The target was an iron-containing redox enzyme family protein from a Planctomycetota bacterium, or possibly one domain of it.

Target sequence: MGVTASQIYNRSELTNADTILNQHFLKTLEDEARRHEVFDHPFLIRLSKGVFSEKGVRFAFIQFSKHVRIFTSCLSHLIGMAPDIRDRVVLFDNLNEELGGGQLSHSHYMLYLRMMGSMGISNEEIERTPMLTSMELLNDGLRQAVQRSFTSGLSWLGIGGELTIPNNFPYLAQGLRRTFAQLDMGFFEHHGEVDQGHSDDSNLLLAMQIKEHADRTLIRSEVLKSLFLRAAVWKEIDENAARM

The site lay near its N-terminus, where a mostly helical stretch from R11 to K27 mixed hydrophobic, polar and charged side chains. The binder was a 93-residue miniprotein.

Starting binder sequence: DDDDITDEEVELIEAFVTVNAERDGAPPGSRGGRLLKKAMQLLHKNPALIERFLSRLDDSPKNASLKRLLRAMRDDPDFRDWAAAEVIRAYAR

Predicted structure:
Amino acid sequence: MGVTASQIYNRSELTNADTILNQHFLKTLEDEARRHEVFDHPFLIRLSKGVFSEKGVRFAFIQFSKHVRIFTSCLSHLIGMAPDIRDRVVLFDNLNEELGGGQLSHSHYMLYLRMMGSMGISNEEIERTPMLTSMELLNDGLRQAVQRSFTSGLSWLGIGGELTIPNNFPYLAQGLRRTFAQLDMGFFEHHGEVDQGHSDDSNLLLAMQIKEHADRTLIRSEVLKSLFLRAAVWKEIDENAARM
Amino acid sequence: DDDDITDEEVELIEAFVTVNAERDGAPPGSRGGRLLKKAMQLLHKNPALIERFLSRLDDSPKNASLKRLLRAMRDDPDFRDWAAAEVIRAYAR
Repeated sequence: MGVTASQIYNRSELTNADTILNQHFLKTLEDEARRHEVFDHPFLIRLSKGVFSEKGVRFAFIQFSKHVRIFTSCLSHLIGMAPDIRDRVVLFDNLNEELGGGQLSHSHYMLYLRMMGSMGISNEEIERTPMLTSMELLNDGLRQAVQRSFTSGLSWLGIGGELTIPNNFPYLAQGLRRTFAQLDMGFFEHHGEVDQGHSDDSNLLLAMQIKEHADRTLIRSEVLKSLFLRAAVWKEIDENAARM
Repeated sequence: DDDDITDEEVELIEAFVTVNAERDGAPPGSRGGRLLKKAMQLLHKNPALIERFLSRLDDSPKNASLKRLLRAMRDDPDFRDWAAAEVIRAYAR
């Protein structure tokens, strides 16, 4: 049922000289982004090695829930900003998968909450735990980016966001397995199967938006802002969790 | 250099240059699309021919993007391999 960007744009659009050059720019930016500390952040490494107490790990995943909670709202807003019906179709396929294909219990956020419940963490505990300053900034930054423009929002969600998932999620899953004996890991199992194509789609949609050199500068700036804030989140989580 | 180019390769270069302005929007399997695919295969195999392509494209705005692409292919072998693969894949039968 998935519709990819490469399937929905015609071949002459995909092979237009500017599109090829823009895709290469984005590939190069992707390579630069992968060298950012956020991909193998010290917090994630320490978590995977079992450095934190059970209380610290609980806190970390409560904080991360605050970002997971807003993802589909931001993606929905991004779809509304899309300048082309084809962009909306591609991104709707992503959103539909994130929302469990219309089955609430299969939505990624509900899978996350079920995992939290298996850790003994209630929705009440999540709500009463204050959001860290860096998490507030990341969430506000993402909300502002998707409202600012399709290009800015897609930069934050794609290279500046979803690109990190294949690196980050194995650390997160390992940290949980080392800390808790029996967990509902459905959230991580689902992400392993479906996320591989989303970054490639984002890149192609972004390539179609680049009309001049200033657009490349903007995209790079937006990606780096998103990655910076994500690294700041991990750092602040580490500092707080280490005290627990 | 010139001595290593076949008459068929020259004909392909000339055909490619001739139909360049008409290739935007060309469907898969069209003459323009097949020429683009063949041209990219040729330039991938024989990068020395990129300068011959560039010399046949005037400085009009219609050629600016293609000239930028060809110069990038000339100057960066990794980009050349990648770009050729993308075009070939998009026009695959």

All structures and binding effects described here came from computation rather than experiment.

At the start, the loop following binder helix 1 lay against target R11 and S12. In helix 4, S65 and R68 made polar contacts with target D18, while L69 covered target A17, I20 and L21. Helix 5 placed F79 and W82 against the target's I20 to K27 stretch, and V87 and Y91 against its T15. This design was the first reference, and each trial was built on and compared with the reference of the time.

## Trial 1: R23Y/A26S/A83L

R23Y/A26S/A83L was predicted to weaken binding. In the reference, the binder's A26 backbone hydrogen-bonded to target S12, while R23 and A83 only grazed target S12 and I20, respectively. The variant could not be placed reliably on the target, so the loss could not be traced to any one substitution.

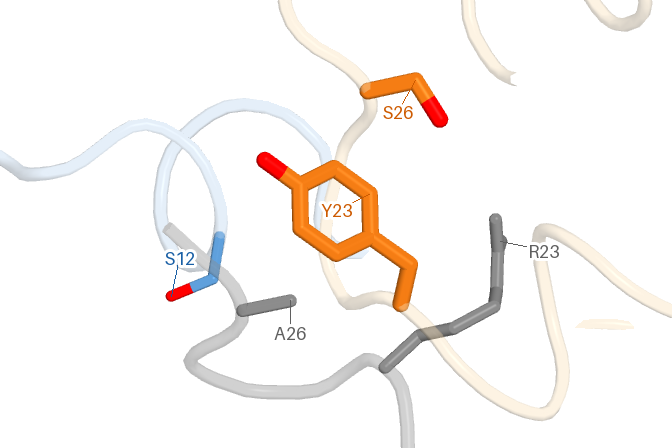
R23Y and A26S near target S12, with old side chains in gray, new ones in orange and target residues in blue. These views use one predicted model apiece and draw its polar contacts as dashes; some don't hold up in repeat predictions, and the text doesn't count them.

## Trial 2: E86L

The single substitution E86L strengthened predicted binding and was carried forward. The glutamate, in binder helix 5, had only brushed target Q23, whereas leucine made light contact with target L14, T15, I20 and Q23. An uncharged, greasy side chain probably suited this partly hydrophobic patch better than a carboxylate, which is costly to shield from water.

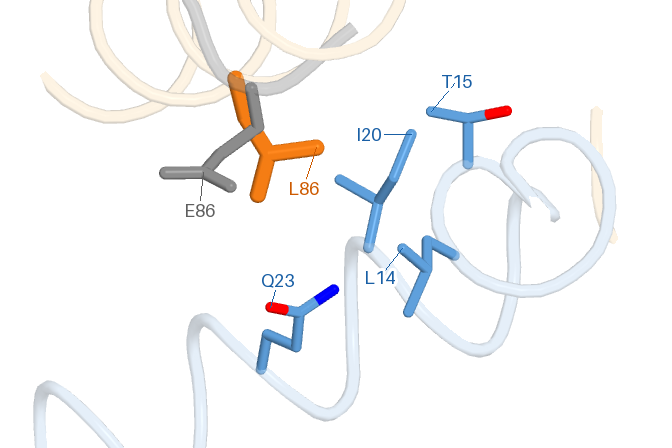
E86L with target L14, T15, I20 and Q23.

## Trial 3: F16M/R23P/A90F

F16M/R23P/A90F was predicted to strengthen binding, and the variant became the reference. In binder helix 5, A90 had scarcely reached target R11 and T15, but the larger F90 packed against target L14 and T15. In the loop, P23 made a backbone hydrogen bond to target S12 that R23 had lacked. Binder position 16 had no persistent contact before or after.

Elsewhere, binder N20 gained a hydrogen bond to target N16, L86 settled against target I20, and S65 exchanged its hydrogen bond to target D18 for packing. Added hydrophobic cover and a stiffer loop were both plausible causes, but neither was isolated.

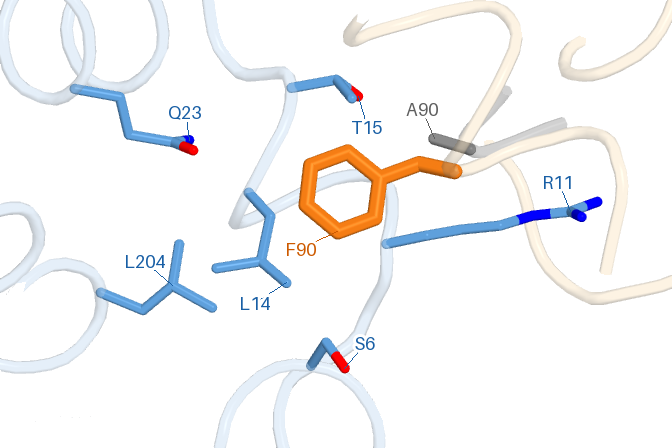
A90F with target R11, L14, T15 and Q23.

## Trial 4: E22R/F79Y/F90Y

With E22R/F79Y/F90Y, predicted binding weakened sharply, and no dependable bound structure emerged. Binder F79 had rested on target I20, L21 and H24, and F90 on target L14 and T15. Each tyrosine would bring a hydroxyl to a largely nonpolar contact, possibly without a partner. The charge reversal at binder E22, which had skimmed target S12, may also have contributed.

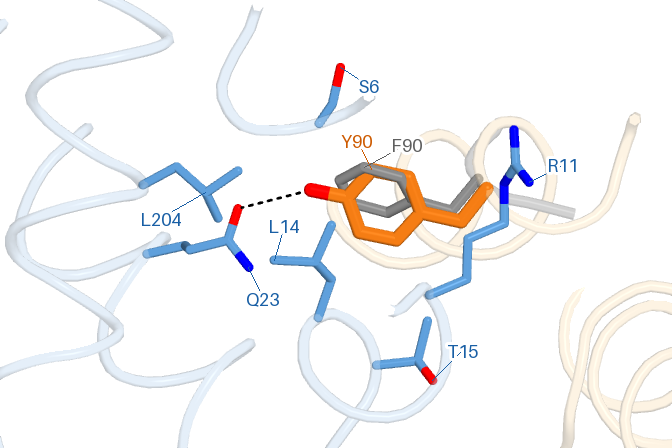
F90Y with target R11, L14, T15 and Q23.

## Trial 5: D24E/A26Y/R68E

D24E/A26Y/R68E gave weaker predicted binding. Binder E68 lay against target L21 instead of forming arginine's salt bridge to target D18, which a second acid would tend to repel. In the binder loop, E24 gained a backbone hydrogen bond to target S12, but G25 lost its own, and Y26 did not keep alanine's bond to target R11. Binder L86 also lost its packing. The missing salt bridge was thus one of several possible causes.

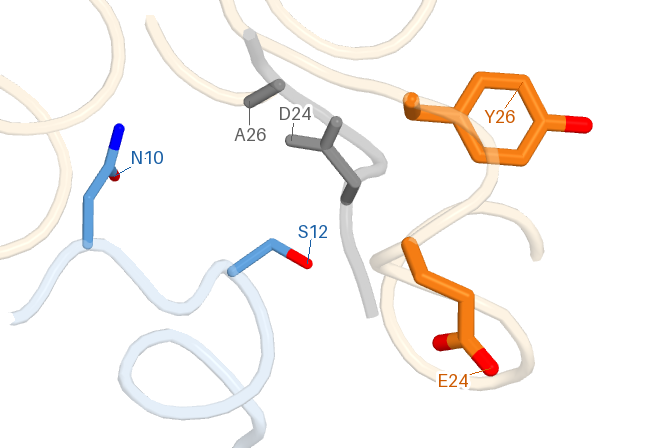
D24E and A26Y with target N10 and S12.

## Trial 6: D24N/G29A/L86R

Predicted binding was essentially unchanged by D24N/G29A/L86R, and the reference was retained. Binder R86 hydrogen-bonded to target Q23, replacing leucine's packing on target I20 and Q23, while binder V87 and F90 picked up those contacts. Binder positions 24 and 29 remained peripheral, though N20, P23 and G25 lost backbone hydrogen bonds. Gains and losses may have offset each other.

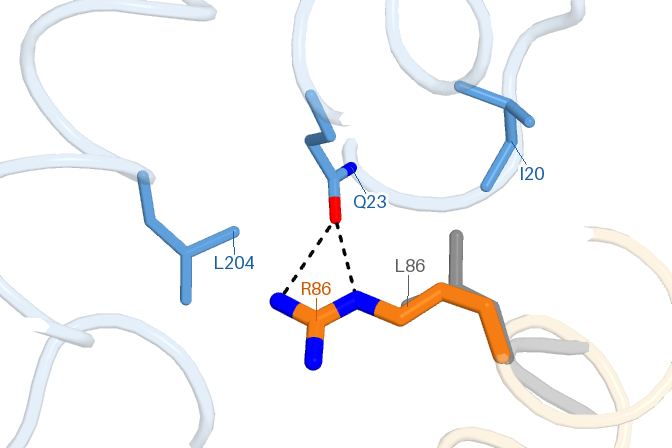
L86R with target I20, Q23 and L204.

## Trial 7: E22N/L69V

E22N/L69V was predicted to weaken binding substantially. Binder L69 had packed on target A17 and I20, whereas V69 touched target A17 and L21. Valine is shorter and less favorable in helices, so it may have filled this hydrophobic patch less well. Binder L86 also left target Q23, and N22 lost the faint contact E22 had made with target S12.

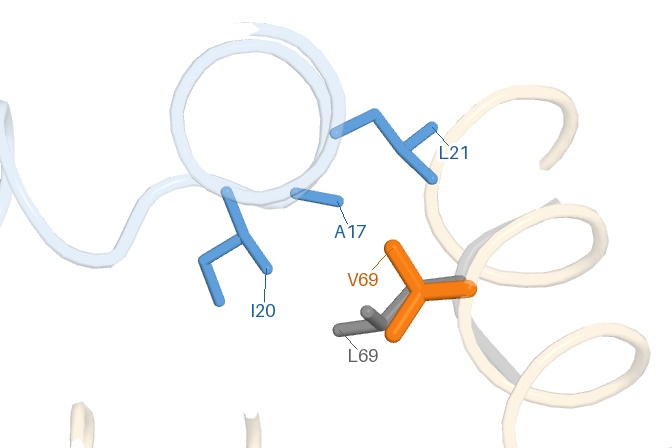
L69V with target A17, I20 and L21.

## Trial 8: A26P/L66Y

A large drop in predicted binding followed A26P/L66Y. Binder P26 lost alanine's backbone hydrogen bond to target R11, and N20 lost its bonds to target N16. Proline lacks an amide hydrogen and restricts the backbone, so it may have distorted the loop here. Binder Y66, like the leucine before it, made only marginal contact with target A17, leaving its role unclear.

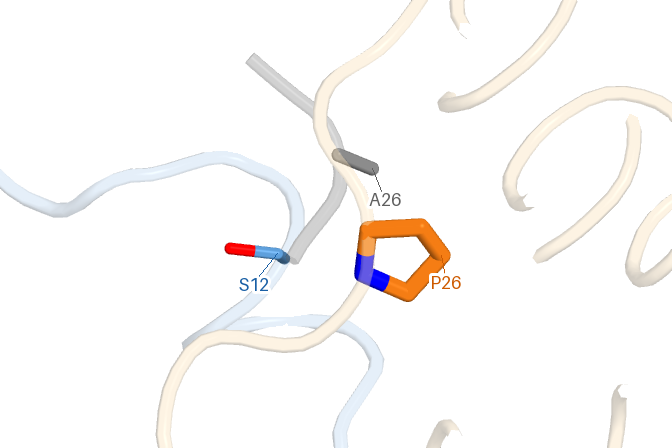
A26P near target S12.

## Trial 9: P23A/S65K/Y91E

P23A/S65K/Y91E greatly weakened predicted binding and yielded no credible complex. In the reference, binder P23 bonded through its backbone to target S12, S65 lay against target D18, and Y91 packed on target R11 and T15 while hydrogen-bonding to the latter. Glutamate could in principle pair with the target's arginine but would not replace the ring's broad surface. With all these sites altered together, the cause remained open.

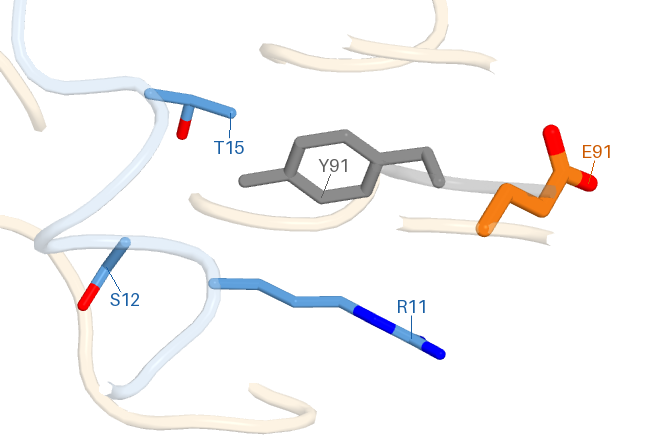
Y91E with target R11, S12 and T15.

## Trial 10: A83Q/Y91M

For A83Q/Y91M, the prediction was much weaker binding. Binder M91 still packed on target R11 but lost both tyrosine's packing and its hydrogen bond at target T15. Binder Q83 stayed at the fringe of target I20, as alanine had. New contacts from binder F90 to target Q23 and R93 to target S6 did not compensate. The lost T15 interactions were the likeliest explanation.

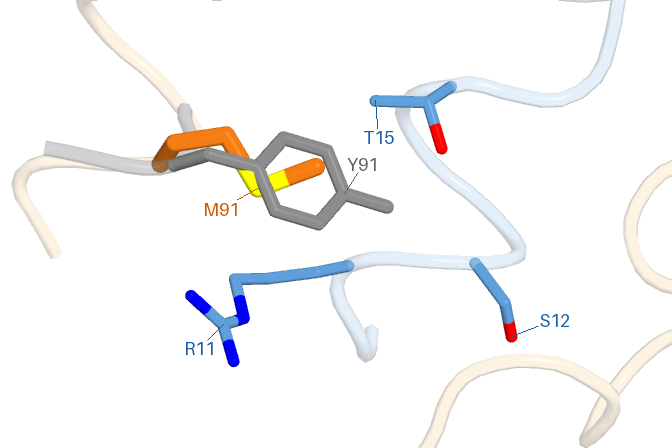
Y91M with target R11, S12 and T15.

## Trial 11: N20V/A83T

N20V/A83T was predicted to weaken binding considerably. N20, in binder helix 1, had hydrogen-bonded to target N16 and the backbone of target A17. Valine, which has no polar side-chain group, merely brushed target N16. Binder T83 gained packing on target I20 and S65 regained its bond to target D18, but these apparently counted for less than the asparagine's network.

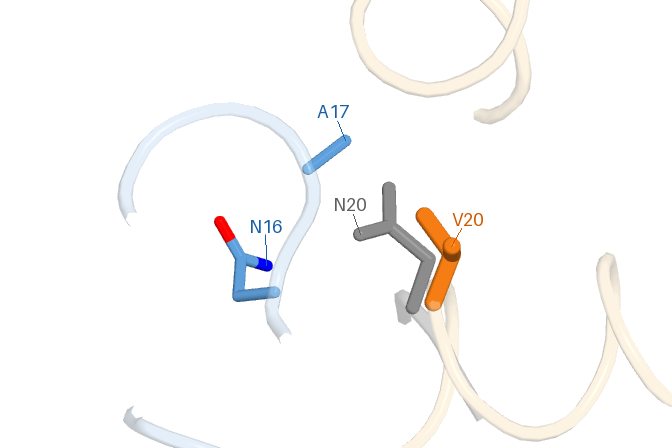
N20V with target N16 and A17.

## Trial 12: S65R

On its own, S65R markedly weakened predicted binding. Binder R65 kept serine's packing on target D18 and even added a salt bridge. However, binder N20 lost its hydrogen bonds to target N16, and P23 lost its backbone bond to target S12. The long side chain may have displaced the neighboring polar contacts, at a cost greater than the new charge pair could repay.

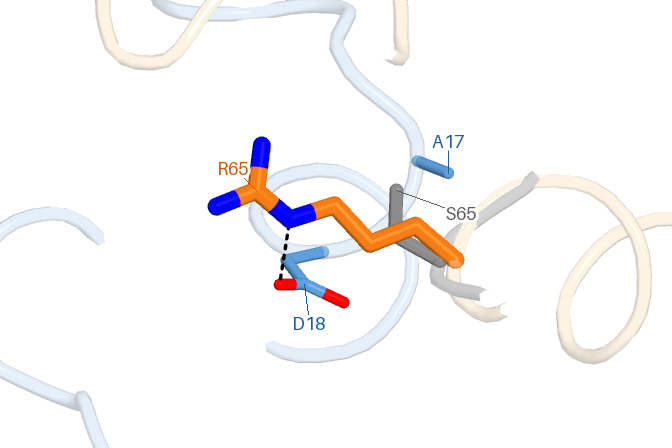
S65R with target A17 and D18.

## Trial 13: F79I/W82F

F79I/W82F was predicted to strengthen binding, and both substitutions entered the reference. In binder helix 5, I79 kept phenylalanine's contacts with target L21 and H24 but gave up target I20. F82 covered target Q23, H24 and K27, as tryptophan had. Binder D78 gained a hydrogen bond to target H24. The smaller hydrophobic pair may have let the helices fit together more comfortably, although their separate contributions were unknown.

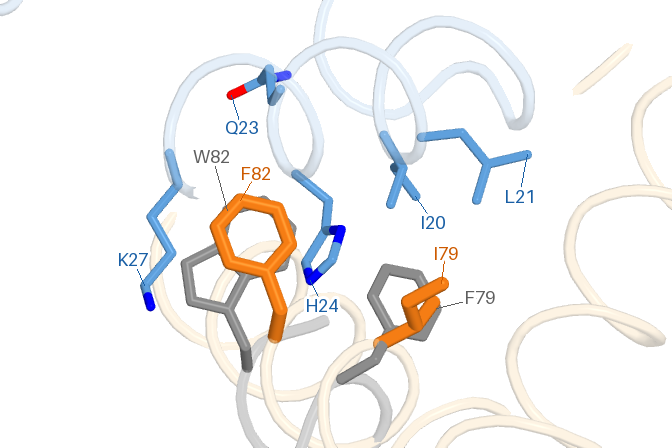
F79I and W82F with target I20, L21, Q23, H24 and K27.

## Trial 14: S65R

Applied to the updated reference, S65R again produced far weaker predicted binding. This time binder R65 packed on target D18 without a salt bridge. Binder N20 once more lost its bonds to target N16, and a backbone bond to target S12 passed from binder G25 to D24. The recurring disruption at N20 supported the inference that arginine was too bulky here.

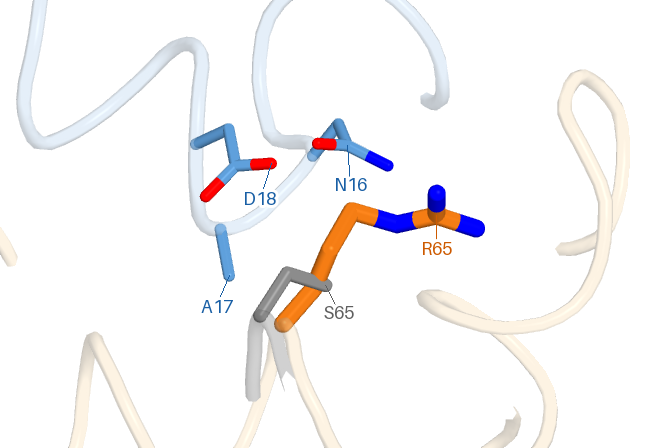
S65R with target N16, A17 and D18.

## Trial 15: E22Q/L69R/Y91Q

Binding was predicted to weaken severely with E22Q/L69R/Y91Q, whose position on the target was too uncertain to interpret. Arginine would put a charge where binder L69 had covered the nonpolar target A17, I20 and L21. Binder Q91 removed the ring from target R11 and T15, and Q22 replaced a residue whose backbone bonded to target S12. The first two changes seemed the more disruptive, though neither was tested alone.

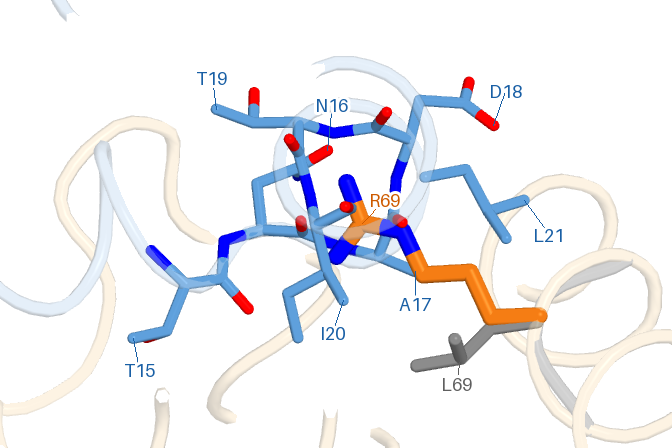
L69R with target T15 to L21, the variant laid onto the reference pose.

## Trial 16: G29A/D78M/F82L

G29A/D78M/F82L also caused a steep fall in predicted binding, with no trustworthy bound arrangement. Methionine could not reproduce the hydrogen bond from binder D78 to target H24, and leucine offered less surface than binder F82 to target Q23, H24 and K27. G29A, near target R11, had been part of the neutral trial 6, which pointed tentatively to the helix 5 substitutions.

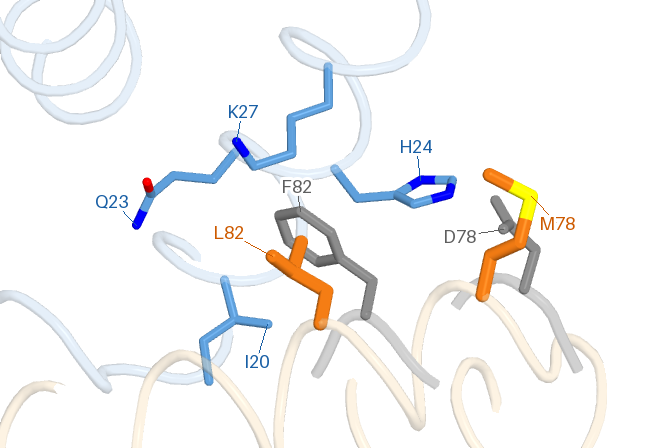
D78M and F82L with target I20, Q23, H24 and K27.

## Trial 17: R68I

R68I alone was predicted to weaken binding greatly. The salt bridge to target D18 disappeared and the binder adopted a different pose, with I68 against target F228, A232 and K235. The relocation suggested that the charge pair had helped hold the binder at its original site.

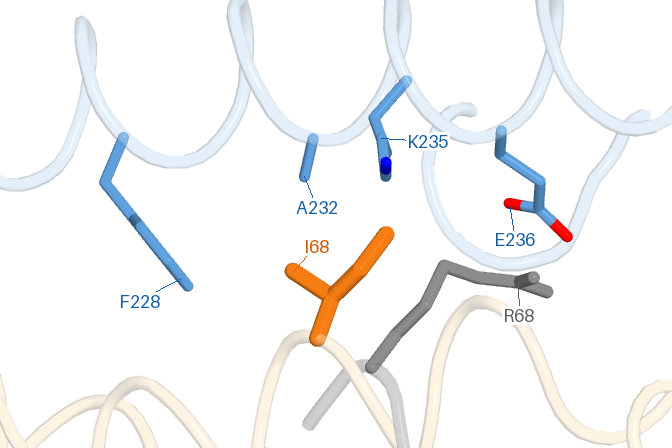
R68I with target F228, A232, K235 and E236, the old binder laid onto the new pose.

## Trial 18: R68Q

R68Q likewise left predicted binding much weaker. Instead of pairing with target D18, binder Q68 hydrogen-bonded to the backbone of target R35 and E37 and packed on target H36. Binder G25, A26 and P27 lost their backbone bonds to target R11 and S12. Polarity alone was apparently insufficient, and the results with glutamate, isoleucine and glutamine all fitted a need for arginine's positive charge and reach.

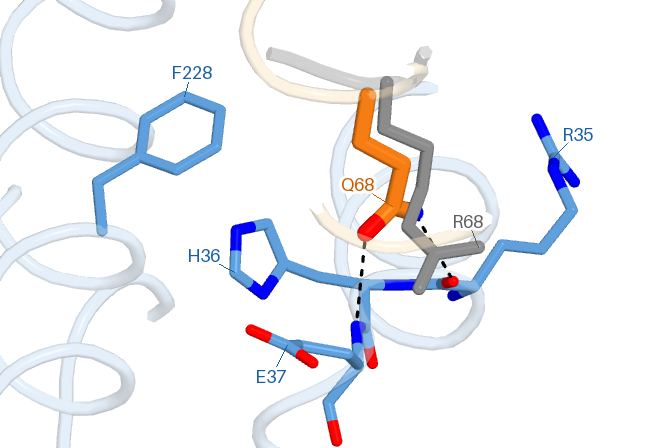
R68Q with target R35, H36, E37 and F228, the old binder laid onto the new pose.

## Final design and interface preferences

The best design was that of trial 13, carrying F16M/R23P/F79I/W82F/E86L/A90F. It was predicted to bind far more strongly than the start, and its interface was modelled with confidence.

Final binder sequence: DDDDITDEEVELIEAMVTVNAEPDGAPPGSRGGRLLKKAMQLLHKNPALIERFLSRLDDSPKNASLKRLLRAMRDDPDIRDFAAALVIRFYAR

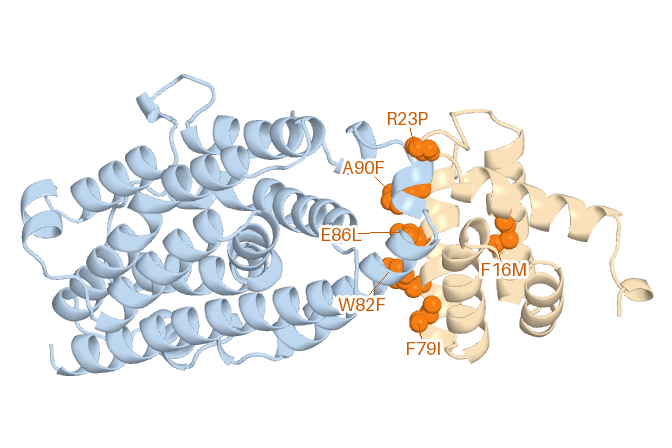
The final complex, with the target in pale blue, the binder in pale orange and side chains that differ from the start as orange spheres.

The predictions favored hydrophobic cover along the target's helical face: binder L69 on target A17, I20 and L21, I79 and F82 around target H24, L86 on target I20 and Q23, and F90 on target L14 and T15. Larger was not always better, since isoleucine and phenylalanine together outperformed the bulkier originals at binder positions 79 and 82.

They also favored specific polar partners: binder R68 for target D18, N20 for target N16 and A17, Y91 for target T15, and D78 for target H24. The binder loop from E22 to P27, with proline at 23 and alanine at 26, supplied backbone hydrogen bonds to target N10, R11 and S12.

The clearest changes to avoid were replacing binder R68 and putting arginine in place of the small S65. Combined substitutions argued less directly against losing binder N20 or Y91, shortening or charging L69, adding hydroxyls at 79 and 90, and altering A26. Overall, the predictions favored improving nonpolar packing while leaving the existing hydrogen bonds and salt bridge in place.